User: What surface of the target does this minibinder cover? The target is a putative transposase from Verrucomicrobiaceae, possibly just one domain.

Target: MTSSAPGQDSDSPFDPDDKRPVGRHTPAQGVLPTFDGETILWCTVCADSRGDWCAQAEVMNLLHDLWQNHATGWLVGDYLLMPDHLHFFCAPSPNQFFEVERWTAFWKDQFAKRCGNSQWRWQRGLFHHRLRSEQDYHGKMIYMRQNPVRKKLVPDSEFWPWQGRVNVIRW

Starting binder: MFTEEEVKEIGEKLKEFFESKGLEVQVYVQSIRDLRKPGIGREYRIIIFTKDFKPVLRVYLEN

Computed backbone of the complex, before any changes:
């Protein structure tokens, strides 16, 4: 059984703010995770219907609580919310196996149930990319933190409040 | 060692202090787990911005 297709992942992170033509969002293959710290995914989830509601305290606090306390099949590390999408790193929980797609569907469902706003819905699925090295991890981290600067929302990544860390999962 | 409730109380007291000096701020608290260190407990961040999102103070608390 194959959980992912090796060598098909791109070194460039998926970025919905990249205005160059993009084909279709293609979910990566599932991953058979181990906890020993060797499987870390870089992930992107987009708001449904071109929504721009993500970058606010209520959304961030709900996601942080869900990932820390309720949706623990994968452990979320650093994350950042743009107005219309979310980037995050995650690793599998110890002694548990869940497909990242099923875990994602679960927390999206819980988010919808708890948020109290019928417009706050995520697109189905996610983009995910398996990190191959510490340098790959740090490169994606810099790329993620600079996203609001590239979009001219803030002059420096330290000014963007809609980011955080749920668990320490890095090398 | 701090509890999450104590960290939130620290955040509230910092907000009150800054506002007493005429600086309106937003404060939020994040708890961070490190599963590589079971038994160390949680790390906390208290993050304070002005209403127009300029950073004021970041406090890192380790247990």
């Amino acid at each position: 059984m194959t959980s992912s297709a090796p060598g098909q992942d791109s070194d460039s992170p998926f970025d919905p703010d990249d205005k160059r033509p993009v084909g279709r969002h293609t979910p990566a293959q599932g991953v058979l995770p181990t906890f020993d710290g060797e499987t870390i995914l870089w992930c992107t989830v987009c708001a449904d219907s071109r929504g721009d509601w993500c970058a606010q305290a209520e959304v961030m606090n709900l996601l942080h609580d869900l990932w820390q306390n309720h949706a623990t099949g994968w452990l979320v590390g650093d994350y950042l919310l743009m107005p219309d999408h979310l980037h995050f790193f995650c690793a599998p929980s110890p002694n548990q196996f869940f497909e990242v797609e099923r875990w994602t569907a679960f927390w999206k469902d819980q988010f919808a149930k708890r948020c109290g706003n019928s417009q706050w819905r995520w697109q189905r699925g996610l983009f995910h990319h398996r990190l191959r090295s510490e340098q790959d991890y740090h490169g994606k981290m810099i790329y993620m933190r600079q996203n609001p600067v590239r979009k001219k929302l803030v002059p420096d990544s330290e000014f963007w409040p809609w980011q955080g860390r749920v668990n320490v999962i890095r090398w | 060692m701090f509890t999450e409730e104590e960290v939130k109380e620290i955040g509230e007291k910092l907000k009150e202090f800054f506002e007493s000096k005429g600086l309106e701020v937003q404060v939020y608290v994040q708890s961070i787990r490190d599963l590589r260190k079971p038994g160390i407990g949680r790390e906390y961040r208290i993050i304070i911005f002005t209403k127009d999102f300029k950073p004021v103070l970041r406090v890192y608390l380790e247990n």

Advisor: It covers a helix bearing target His64 and Gln68, and the stretch from Glu158 to Val168, where the binder's first strand pairs with the target backbone. Every structure and binding verdict here comes from computation, not measurement.

User: Binder Phe53, in a loop, rests against target Pro161 and Trp162. What does F53L do?

Advisor: The variant is predicted to bind much more tightly and becomes the running best. Leucine touches the same residues, so the contacts don't explain the gain, though a smaller hydrophobic side chain may fit more easily.

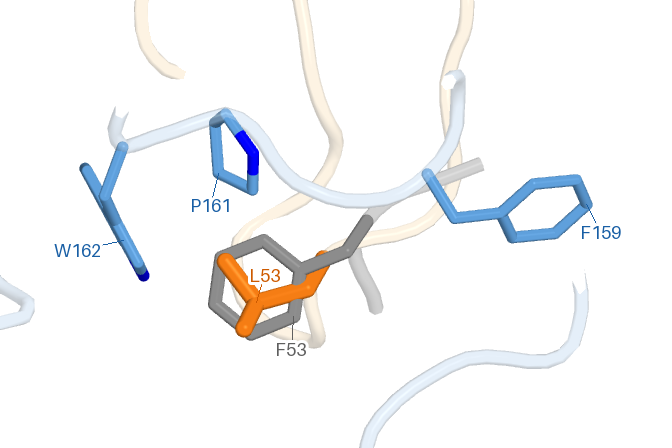
F53L near target Phe159, Pro161 and Trp162, with the old side chain gray, the new one orange and target residues blue. Throughout, dashed lines are the polar contacts of just the one model drawn; the text counts only contacts that most of the models share.

User: Binder Arg33 hydrogen-bonds to the backbones of target Gln68, Val166 and Val168, while Arg36 lies against target Phe35 and near Arg170. What about R33N with R36W?

Advisor: Predicted affinity decreases, so both arginines stay. Asn33 keeps the strand pairing and bonds to target Gln68 and Asn167, while Trp36 meets Val168 and Arg170. Losing the bond to Gln68's backbone might matter, but neither replacement is isolated.

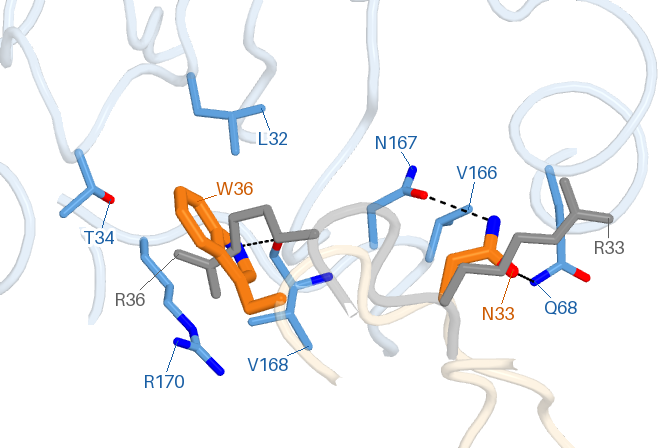
R33N and R36W with target Gln68, Asn167, Val168 and Arg170.

User: In the third strand, binder Arg58 hydrogen-bonds to the backbone of target Glu158. How does R58N fare?

Advisor: It scores far below the running best. Asparagine hardly reaches Glu158, which suggests this acidic spot suits a long, positively charged donor.

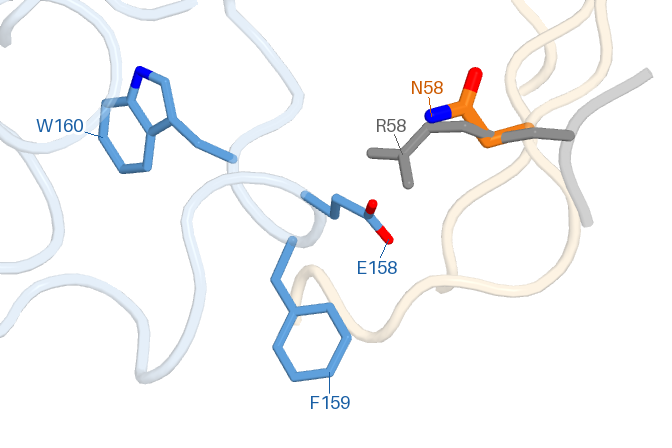
R58N beside target Glu158, Phe159 and Trp160.

User: Binder Tyr28, in the first strand, sits against target Ala57, Met60 and Trp162. What happens with Y28F?

Advisor: This replacement is predicted to stabilize the complex and is carried forward. Phenylalanine keeps those neighbors and adds target Pro161. The patch is largely nonpolar, so it probably has little use for a hydroxyl.

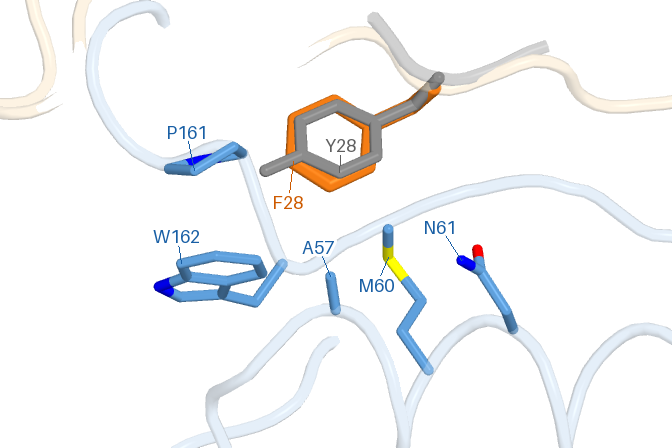
Y28F among target Ala57, Met60, Pro161 and Trp162.

User: Further along, binder Gln30 leans on target His64 and hydrogen-bonds to the Gln163 backbone. And Q30L?

Advisor: Predicted affinity decreases sharply. No reliable bound arrangement emerges, so the new contacts are unknown. Leucine cannot hydrogen-bond through its side chain, and the amide may be what anchors this strand.

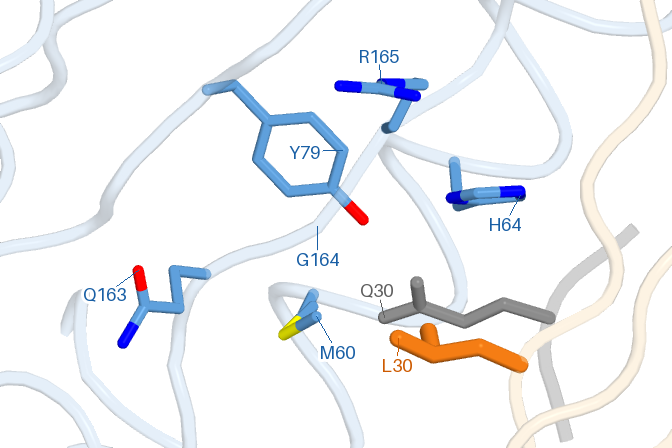
Q30L near target His64, Tyr79 and Gln163.

User: Binder Gln26 only grazes target Trp162. What follows from Q26E?

Advisor: The variant is predicted to bind more weakly. Glutamate finds no lasting contact. A charge beside a nonpolar patch could be unfavorable, but the contacts offer little explanation.

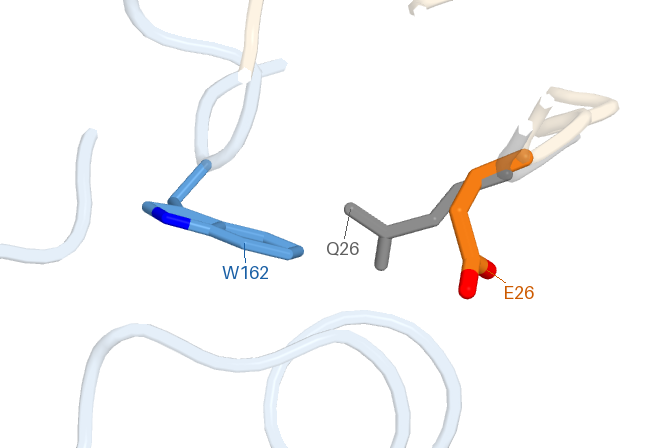
Q26E next to target Trp162.

User: Binder Ser31 makes backbone hydrogen bonds with target His64 and Gln68, and Ile32 lies against Arg165 and Asn167. What about S31T with I32T?

Advisor: The pair scores above the running best and takes its place. Thr31 keeps its bonds, and Thr32 adds one to the backbone of target Arg165. Binder Gln30 also gains a bond to target Tyr79, and Arg58 settles against Glu158. Threonine suits strands and these polar surroundings, which may help, though the credit can't be divided.

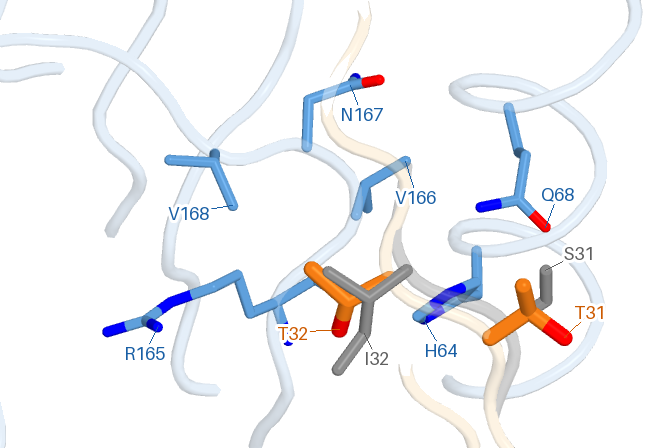
S31T and I32T with target His64, Gln68, Arg165 and Asn167.

User: Binder Gln30 now touches target His64, Tyr79 and Gln163, while Arg45, in the second strand, sits near the similarly charged target Arg165. What do Q30R and R45E do together?

Advisor: They are predicted to destabilize the complex severely, and its geometry is uncertain. Glutamate could in principle relieve the repulsion, but any benefit is hidden. Given the leucine result, losing Gln30 is the likelier cause.

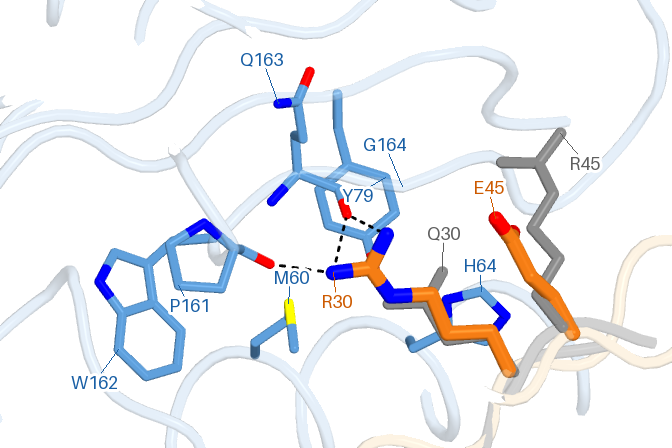
Q30R and R45E near target His64, Tyr79 and Gln163.

User: Binder Phe28 contacts target Ala57, Met60, Pro161 and Trp162, and second-strand Phe49 covers Phe159, Trp160 and Pro161. How about F28L with F49V?

Advisor: Predicted affinity is essentially unchanged, and both phenylalanines stay. Leu28 retains the same partners, while Val49 just brushes target Pro161. Position 28 apparently can do without a ring, but the contacts don't show why the loss at 49 is tolerated.

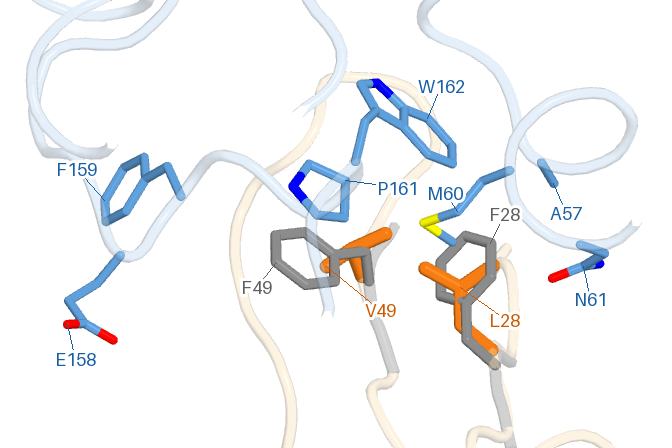
F28L and F49V with target Met60, Phe159, Pro161 and Trp162.

User: Binder Arg36, in a loop, is close to the positive charge of target Arg170. What does R36M change?

Advisor: It scores level with the running best and isn't kept. Methionine scarcely touches Arg170, which forms a salt bridge with binder Asp34. The repulsion was perhaps mild, as is common between exposed charges.

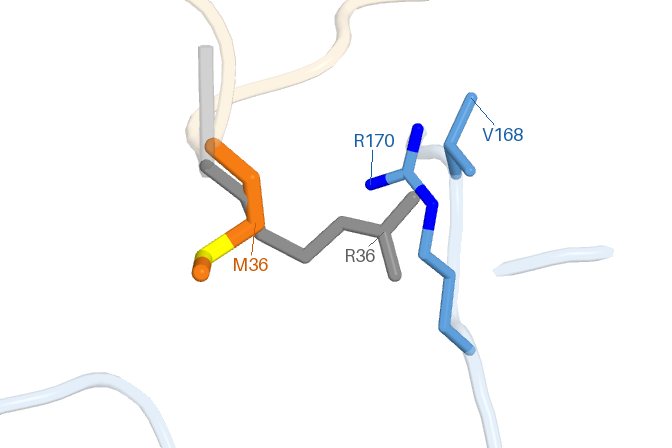
R36M beside target Val168 and Arg170.

User: Binder Phe49 spans target Phe159, Trp160 and Pro161. What about F49I alone?

Advisor: The complex is predicted to be destabilized. Isoleucine reaches only Pro161, and binder Phe28 and Arg58 lose some packing. The ring probably covers this surface better, although the valine variant shows that its value may depend on neighboring residues.

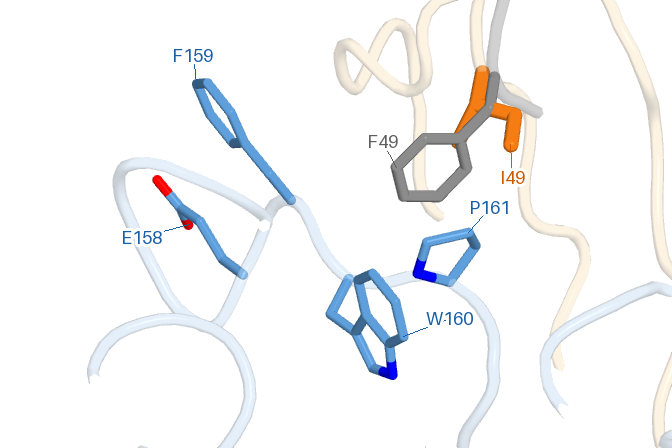
F49I near target Phe159, Trp160 and Pro161.

User: Besides pairing with the target backbone, binder Arg33 now bonds to target Gln68 and Asn69, and Asp34 rests on Val168. What comes of R33S with D34M?

Advisor: The variant is predicted to bind far more weakly. Ser33 keeps only the strand pairing, while Met34 still meets Val168. Arginine's lost reach to the target helix is a plausible cause, but Met34 may contribute.

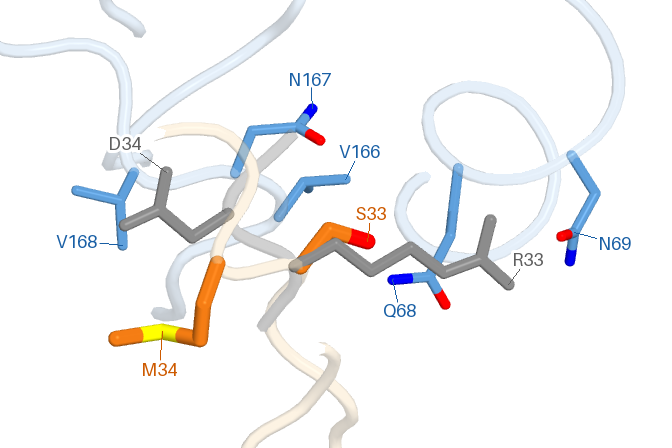
R33S and D34M with target Gln68, Asn69 and Val168.

User: Binder Thr32 touches target Arg165 and Asn167, and Phe49 lies across Phe159 to Pro161. What about T32S with F49W?

Advisor: Together they score far below the running best. Ser32 keeps the hydrogen bond to target Arg165 but loses Asn167. Trp49 shifts onto Pro161 and Trp162, leaving Phe159 and Trp160. Either loss could outweigh the contacts gained elsewhere, including a salt bridge from binder Glu43 to target Arg165.

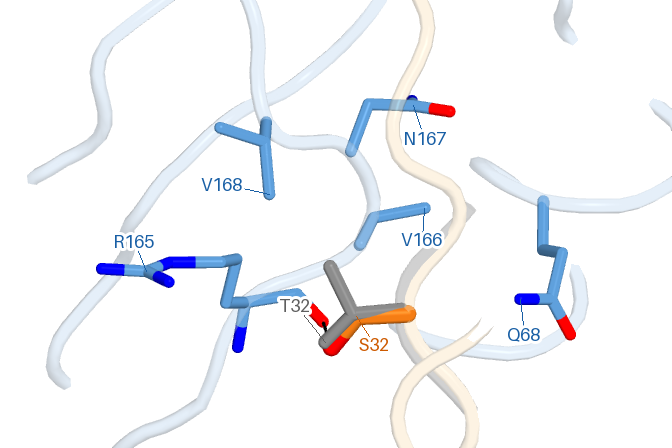
T32S beside target Arg165, Val166 and Asn167.

User: Binder Leu35 rests on target Leu75, and Arg58 now has a salt bridge, a backbone bond and packing with target Glu158. How do L35F and R58H fare?

Advisor: Predicted affinity decreases steeply. Phe35 adds target Pro94, but His58 makes only a glancing contact with Glu158, and binder Phe28 and Leu53 lose Pro161. This echoes the asparagine variant and points toward position 58, without clearing Phe35.

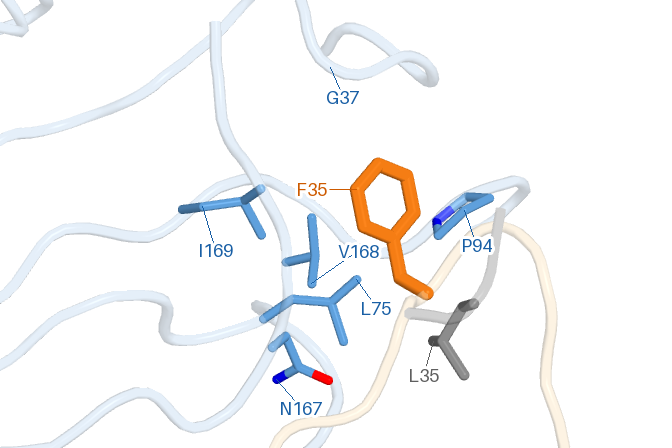
L35F near target Leu75 and Pro94.

User: Binder Asp34 touches target Val168, and Phe49 touches Phe159, Trp160 and Pro161. What happens with D34F and F49M?

Advisor: A large destabilization of the complex is predicted. Phe34 finds no partner beyond Val168, and Met49 holds only Pro161. Reduced coverage at 49 may contribute, but both variants that make 34 hydrophobic score poorly, so losing aspartate could matter too.

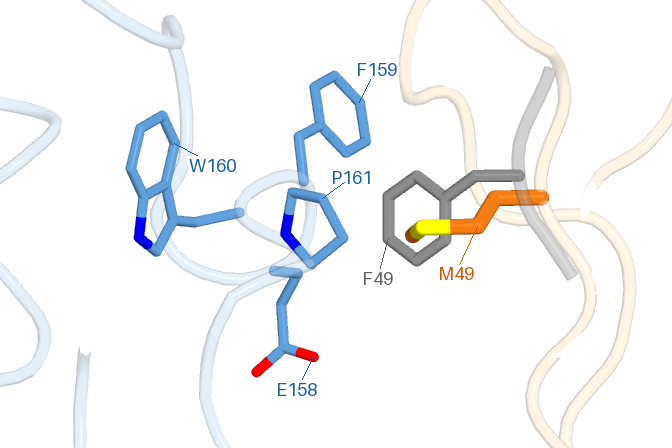
F49M beside target Phe159, Trp160 and Pro161.

User: Binder Pro55, in a loop, lies against target Phe159. What does P55M do?

Advisor: The variant is predicted to bind about as tightly as the running best, so proline stays. Methionine makes no stable contact, but binder Val56 takes up Phe159, possibly compensating.

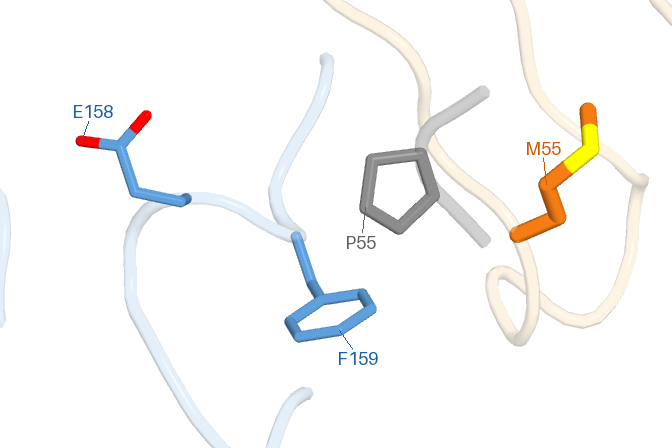
P55M near target Glu158 and Phe159.

User: Which design is best overall, and what does this target want?

Advisor: The best carries Y28F, S31T, I32T and F53L. It is predicted to bind much more tightly than the start, with a confidently modelled interface.

Final binder: MFTEEEVKEIGEKLKEFFESKGLEVQVFVQTTRDLRKPGIGREYRIIIFTKDLKPVLRVYLEN

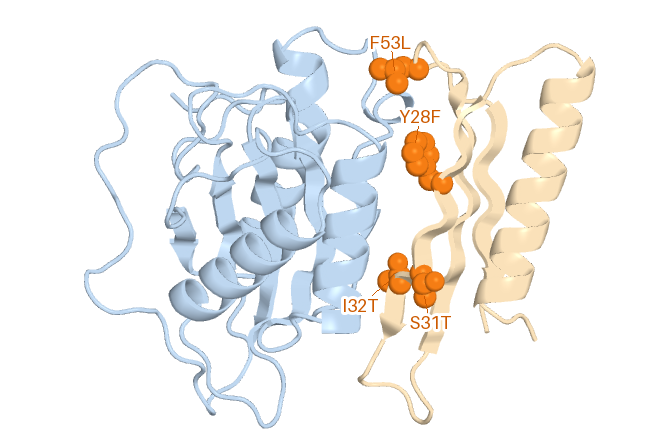
The whole final complex, with the target pale blue, the binder pale orange and the changed side chains as orange spheres.

The predictions favor hydrophobic side chains around target Pro161: phenylalanine rather than tyrosine at binder position 28, leucine rather than phenylalanine at 53, and phenylalanine as the safest choice at 49.

Along the first strand, they favor polar residues: Gln30 for target His64, Tyr79 and Gln163, threonines together at 31 and 32, and Arg33, which pairs with the target backbone while reaching Gln68 and Asn69. The evidence for Arg33 comes only from paired replacements. Binder Arg58 supplies the long, positive side chain that target Glu158 appears to prefer.

Binder positions 36 and 55 tolerate methionine without predicted gain. The predictions argue against replacing Gln30, shortening Arg33 or Arg58, placing glutamate at 26 and, less certainly, making 34 hydrophobic.